Nanobody variants against a Streptomyces PEP-utilising enzyme domain

The surface at issue is a mostly helical patch, with adjoining loops, on the PEP-utilising enzyme C-terminal domain-containing protein from Streptomyces sp. ISL-100. The binder is a 112-residue nanobody (VHH). Every structure and outcome here is computed, with no binding measurement behind it.

Target sequence: MSLPFINDERELDQVFDALAVEHPDAWGVFVETPAAVDRLPQMLGRGISAVNVGTKDLVQFILAADRLNRDAAHFYDTQHASVLGALERVVRTGSAHGVRAKVFSLAQDLDCYRAVLPADTEYMICAHELTQCTDDSPPEEP

Starting nanobody: EVQLVESGGGLVQAGGSLRLSCVASGIINDDSALAWYRQPPGNERDWVATIWRTRLNYADSVKGRFTVSRDNAKNTLYLQMNSLEPEDTATYYCWDFGRKIWGQGTLVTVSS

Predicted starting complex, target first:
Amino acid sequence: MSLPFINDERELDQVFDALAVEHPDAWGVFVETPAAVDRLPQMLGRGISAVNVGTKDLVQFILAADRLNRDAAHFYDTQHASVLGALERVVRTGSAHGVRAKVFSLAQDLDCYRAVLPADTEYMICAHELTQCTDDSPPEEP
Amino acid sequence: EVQLVESGGGLVQAGGSLRLSCVASGIINDDSALAWYRQPPGNERDWVATIWRTRLNYADSVKGRFTVSRDNAKNTLYLQMNSLEPEDTATYYCWDFGRKIWGQGTLVTVSS
């Protein structure tokens, strides 16, 4: 079970307290904001076992873009250097804590992300409408 | 408009080496994600190698034989190809992920 829109370890603690969670290792987070990128080590320190990158929302927050608002849509760039940097940082932070982060990616971005990110990065390939996603991750080693 | 121009292709015997260059007419820097692709005769373009910041990624078929590098001062991307095999015969293209532009290609032919 992965929690959406958690920004830091304090919010994670608040949700775990409210739900009386006793086994954090049954839970994960969606990293969807720059704050969550920065605080991911602290959230992993709580013993969660899954990290998913909500790339669409992360792009919008990094670039102050709104792909559905014509005044802000031109800022939306899934391959912007700051986006690539954030994705790589999440993947590396996850690996440093024994967790393979899964990057939610549009099919059109997969060639770029696979070429740029660590070779063993896991992906969830999402349709443009974001309601149909297919796991295209390399197998985990036992 | 920025253009990419590949050079250094040619005919080489199996086991030989070539160094390809791709010169950009605009600035490239460490945040530029740049790649080599190749298109074997009658086939689709296949990814070969990418350089971005300090990260170097390679297709499995070229690992240990090919090295991608760049010189930002010269706006140039390189591909050093060693231990060439006939299966490496292709037109080689450079690609800029940020600008979404291709070069015109340079032909490499590896004979046995």

Nanobody residues are numbered sequentially along the chain, not by an antibody scheme. Each candidate applies a few swaps to the incumbent, the best design so far. The first incumbent is the starting nanobody, which has no reliable placement on the target.

Candidate 1. The binder bearing A33K in CDR1, R53K and R55N in CDR2, and F97V in CDR3 is predicted to underperform the incumbent. The swaps add a positive charge at 33, remove one at 55 and shrink an aromatic side chain at 97. Neither design settles into a dependable pose, so there are no contacts to explain the decline.

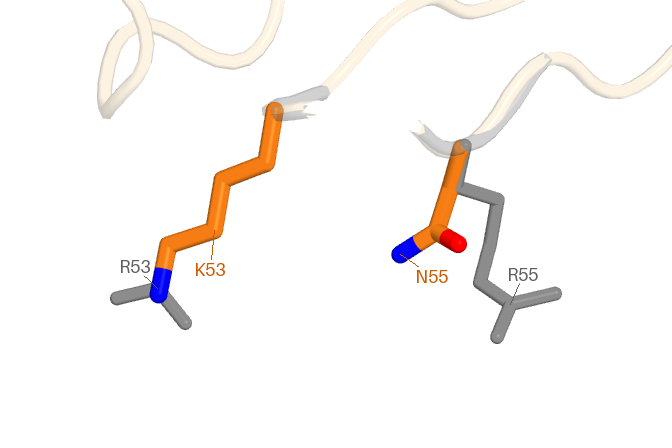
R55N and R53K, with the old binder laid onto the new pose and no target residue near enough to draw; close-ups show old side chains in gray, new ones in orange and target residues in blue. Only one of the repeated predictions is pictured each time, with dashes for its possible hydrogen bonds; the description keeps to bonds found in a majority of the models.

Candidate 2. Next come D31N (CDR1), R55L and N57Y (CDR2), and K100F (CDR3), which together probably bind more loosely than the incumbent in the model. Three charges disappear and two aromatic rings arrive. The added hydrophobic surface does not bring a well-defined binding site, and the swaps are dropped.

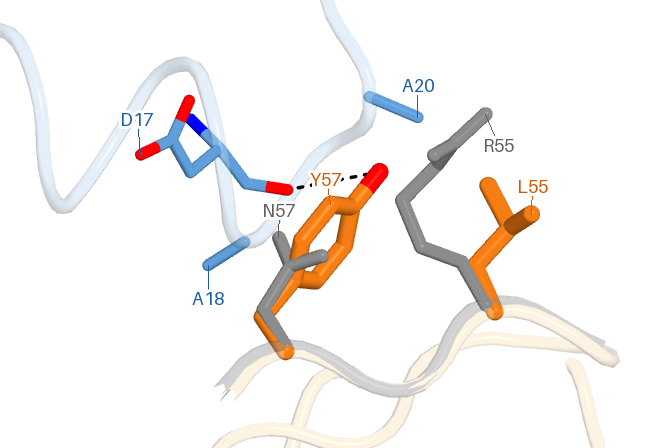
N57Y and R55L near target D17, A18 and A20, with the old binder laid onto the new pose.

Candidate 3. As for W52D with R55L, both in CDR2, the binder is expected to end up binding worse. A large indole becomes a small carboxylate, and an arginine becomes a nonpolar leucine. The placement stays uncertain, so neither swap can be tied to a contact.

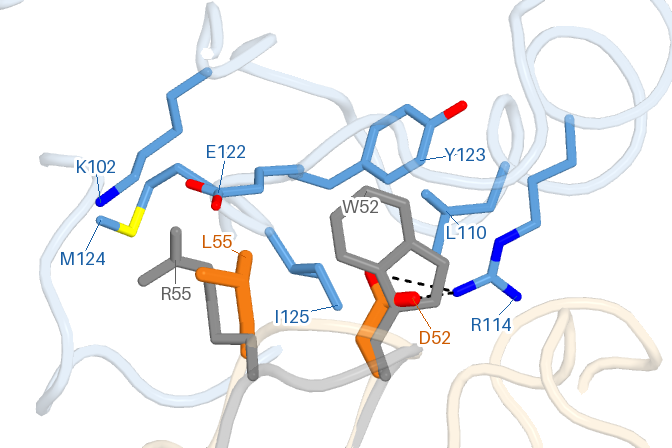
W52D and R55L among target residues including K102, L110, R114 and Y123, with the old binder laid onto the new pose.

Candidate 4. Against the target, the variant with D31N, R55I, N57L and F97L is predicted to perform worse than the incumbent. It loses two charges and puts branched aliphatic side chains into CDR2 and CDR3. Such residues pay off when they have a surface to nestle against, and no trustworthy pose shows them finding one.

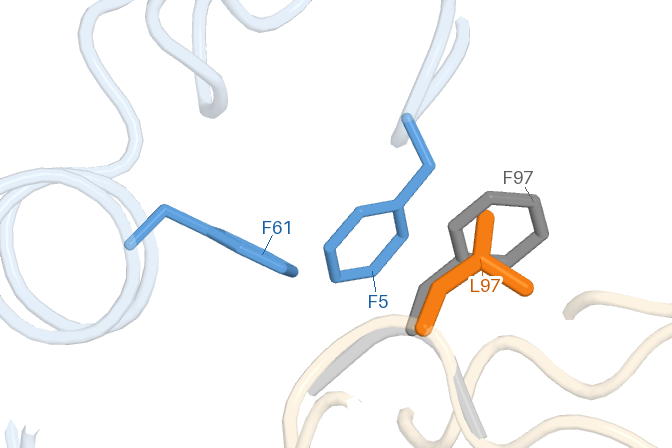
F97L near target F5 and F61, with the old binder laid onto the new pose.

Candidate 5. For the variant with W52Y and R55E, modelled binding probably deteriorates. Position 52 stays aromatic but gains a hydroxyl, while the charge at 55 is reversed. The complex remains too uncertain to say what either side chain does, and the starting design stays the incumbent.

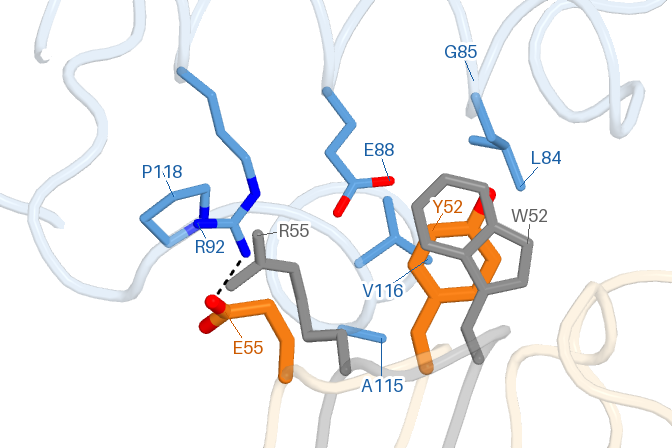
W52Y and R55E with nearby target residues including L84, G85, E88, R92 and V116.

Candidate 6. The binder bearing R53I and N57F underperforms the incumbent in the prediction. Two polar CDR2 side chains turn hydrophobic, giving up their ability to form hydrogen bonds. No firm pose emerges, which leaves the cause of the decline open.

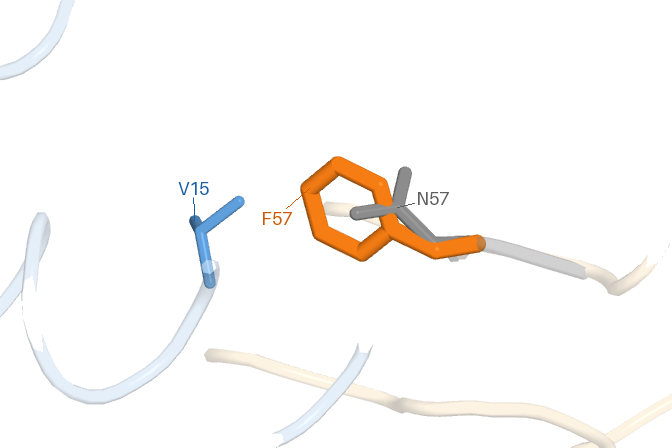
N57F near target V15, with the old binder laid onto the new pose.

Candidate 7. The pairing of D31E and F97G is computed to be probably looser than the incumbent. The first swap lengthens a CDR1 acid by one carbon. The second removes a CDR3 side chain altogether and should make the loop more flexible. With the binder still not reliably located, contacts offer no explanation.

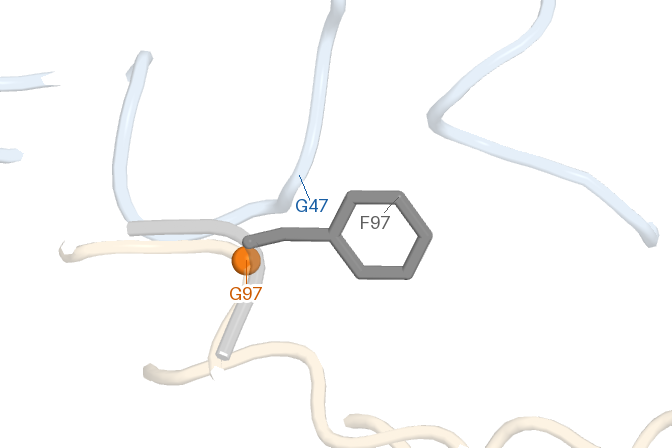
F97G near target G47, with the old binder laid onto the new pose.

Candidate 8. With T50R, W52M, F97L and K100Q, the binder ends up with worse predicted binding. Two aromatics give way to more flexible nonpolar chains, and a positive charge effectively moves from CDR3 to CDR2. The model again fails to place the nanobody with any assurance, and none of these swaps is kept.

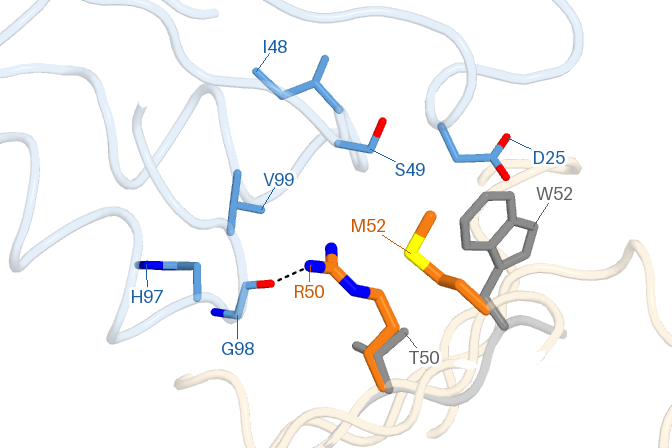
W52M and T50R near target residues including D25, I48, S49 and H97, with the old binder laid onto the new pose.

Candidate 9. Against the target, the variant with W52F and R55S is predicted to perform far better than the incumbent. A defined pose now appears. The binder's F52 rests against target A81, L84, G85 and V116, and its S55 forms a hydrogen bond with target E88.

Alanine and glycine leave a shallow space on a helix surface, and with leucine and valine alongside they make a plausible seat for a flat, nonpolar ring. Phenylalanine may fit where the larger tryptophan does not, while serine offers the glutamate a hydroxyl on a short side chain. The swaps arrive together, so neither can claim the gain alone. Both are carried forward in the new incumbent.

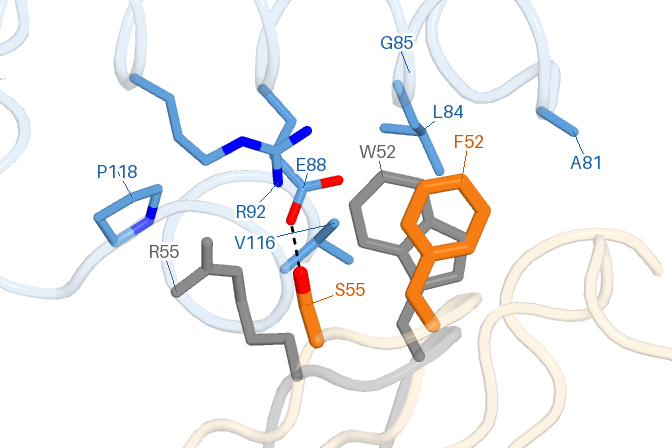
W52F and R55S with target residues including A81, L84, G85, E88 and V116.

Candidate 10. For the variant with D31V, T50V, S55H and N57M, predicted binding deteriorates sharply. In the incumbent, the binder's D31 lies against target A81, and S55 bonds to E88. Its T50 touches A115 and V116 and hydrogen-bonds to the backbone of A115, while N57 bonds to the backbone of both.

After the swaps, the pose is no longer dependable. Valine at 50 and methionine at 57 cannot make those side-chain hydrogen bonds, and histidine at 55 is much bulkier than serine. Losing several polar anchors at once is a plausible cause, though no single swap is isolated. The incumbent stands.

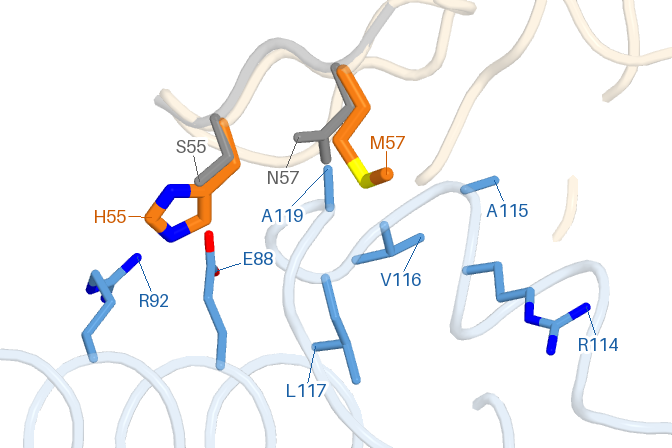
N57M and S55H near target E88, R92, A115, V116 and their neighbours, with the variant laid onto the earlier design's pose.

Candidate 11. The binder bearing A33V, T54E, L56E and N57R is predicted to outperform the incumbent. The clearest change is at 57. Asparagine there bonds to the backbone of target A115 and V116, whereas arginine bonds to the backbone of R114 and L117 and lies along V116, L117, P118 and A119. This suits the end of a helix, where exposed carbonyls can accept hydrogen bonds from a guanidinium group while the long side chain covers the following loop.

The binder's V33 only grazes target L84 and V116, as alanine did, and positions 54 and 56 make no consistent contact before or after. Elsewhere, its F97 gains packing against D111, and T50 loses packing against V116. R57 is the likeliest source of the gain, but that is an inference. All four swaps pass into the new incumbent.

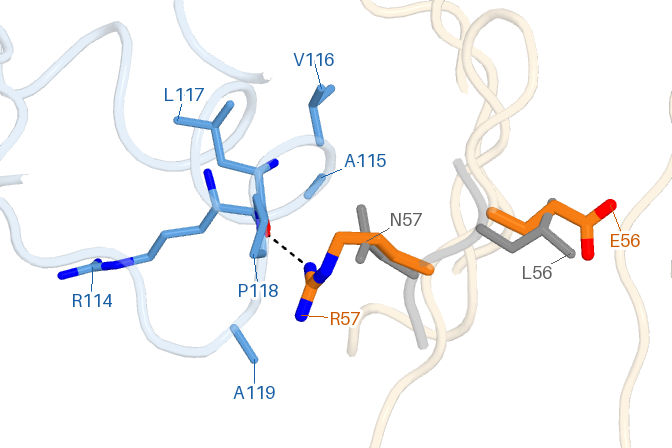
N57R and L56E beside the target stretch from R114 to A119.

Candidate 12. The combination of D31N and R57K comes out probably much looser than the incumbent in the model. The binder's K57 keeps the backbone bonds to target R114 and L117 and still lies on V116, L117 and P118, but no longer packs against A119. N31 only brushes A81, where D31 rests against it.

These small losses do not fully explain so large a drop. Lysine lacks arginine's broad, flat tip, and asparagine removes a negative charge, so either swap could matter. Both are discarded.

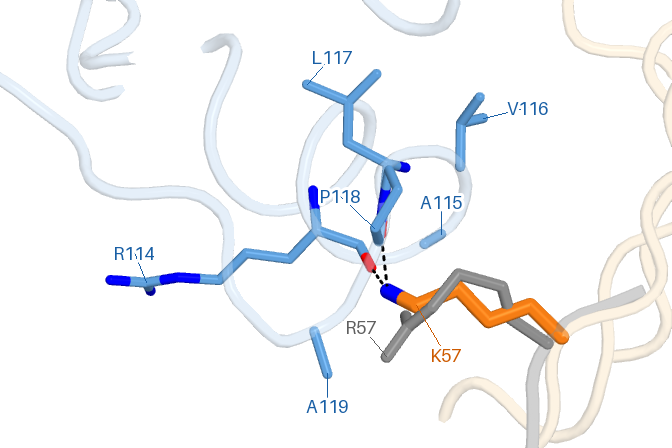
R57K beside the target stretch from R114 to A119.

Candidate 13. As for R53N with F97W, the binder is expected to end up binding far worse. Its R53 makes glancing contact with target A81, S82 and G85, which the shorter asparagine does not maintain. F97 sits against D111, C112 and A115, whereas W97 keeps only the first two. The binder's V33 gains packing on L84, evidently without compensating. The larger ring may sit less well on this helix, but the loss of R53 could also contribute.

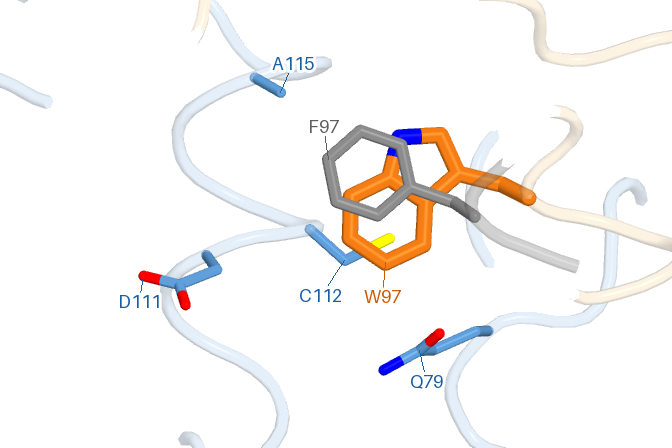
F97W with target Q79, D111, C112 and A115.

Candidate 14. Against the target, the variant with F97W and K100T is predicted to perform far worse than the incumbent. W97 again misses target A115. The binder's K100 hydrogen-bonds to target Q79, and threonine, presumably too short to reach, makes no lasting contact. R57 also shifts, gaining a backbone bond to A115 and losing its packing on A119.

Two large declines now share F97W and the same missing contact, which casts suspicion on tryptophan, although it is never tested alone. The incumbent keeps F97 and K100.

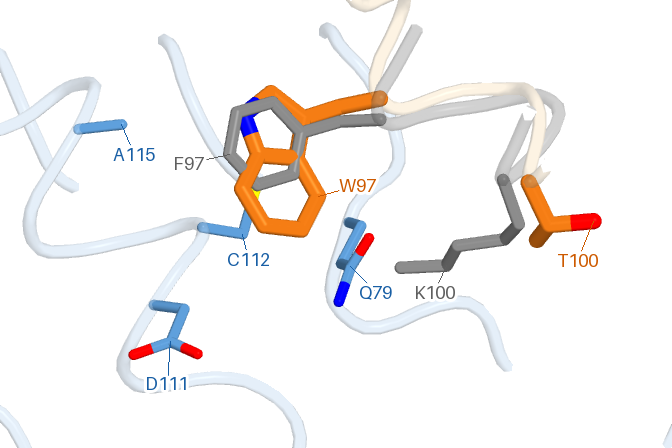
F97W and K100T with target Q79, D111, C112 and A115.

Candidate 15. For the variant with F52Y and R53K, modelled binding probably deteriorates by a wide margin. Both swaps look conservative, yet the binder can no longer be placed reliably. The incumbent's F52 sits on target A81, L84, G85 and V116, while R53 only skims the neighbouring helix surface.

Tyrosine may push a hydroxyl into a spot with no room or partner for it. That would agree with candidate 5, which also carries Y52 and lacks a firm pose, but R53K cannot be ruled out. The swaps are not kept.

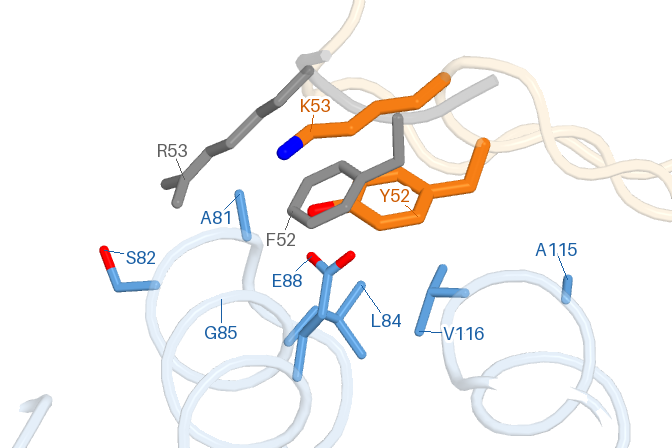
F52Y and R53K with target residues including A81, S82, L84, G85 and V116.

The best design overall is candidate 11, which carries A33V, W52F, T54E, R55S, L56E and N57R. It is predicted to bind far better than the start, with moderate confidence in the modelled interface.

Final nanobody: EVQLVESGGGLVQAGGSLRLSCVASGIINDDSVLAWYRQPPGNERDWVATIFRESERYADSVKGRFTVSRDNAKNTLYLQMNSLEPEDTATYYCWDFGRKIWGQGTLVTVSS

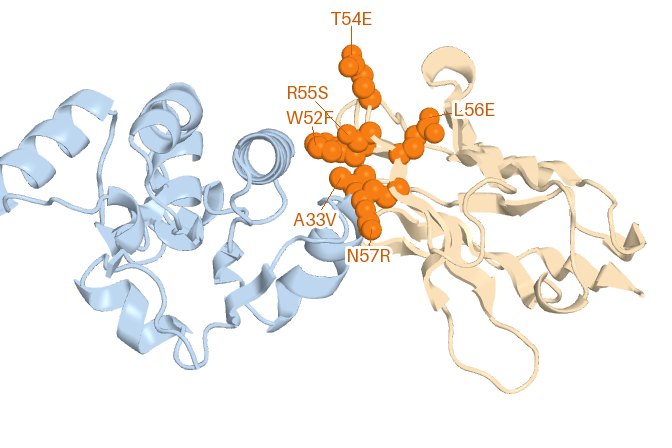
The whole final complex, with the target in pale blue, the binder in pale orange and side chains that differ from the start as orange spheres.

The predictions favor a binder whose CDR2 carries most of the interface. They favor phenylalanine at 52 for the nonpolar seat formed by target A81, L84, G85 and V116, and a small hydroxyl at 55 for E88. Arginine suits 57, where it bonds to the backbone of R114 and L117 and extends to A119. Target A115 is enclosed by the binder's framework W47, by T50, which also bonds to its backbone, and by F97, which covers D111 and C112 as well. At the margins, the binder's D31 rests on A81 and K100 reaches Q79.

The predictions disfavor larger or more polar rings at 52, tryptophan at 97, lysine or hydrophobic side chains at 57, and the removal of hydrogen-bonding groups at 50 and 100. D31 and R53 are also best left alone, since every candidate that changes them fares worse in the model. All these swaps are tested in combination, so the preferences for individual positions remain inferences.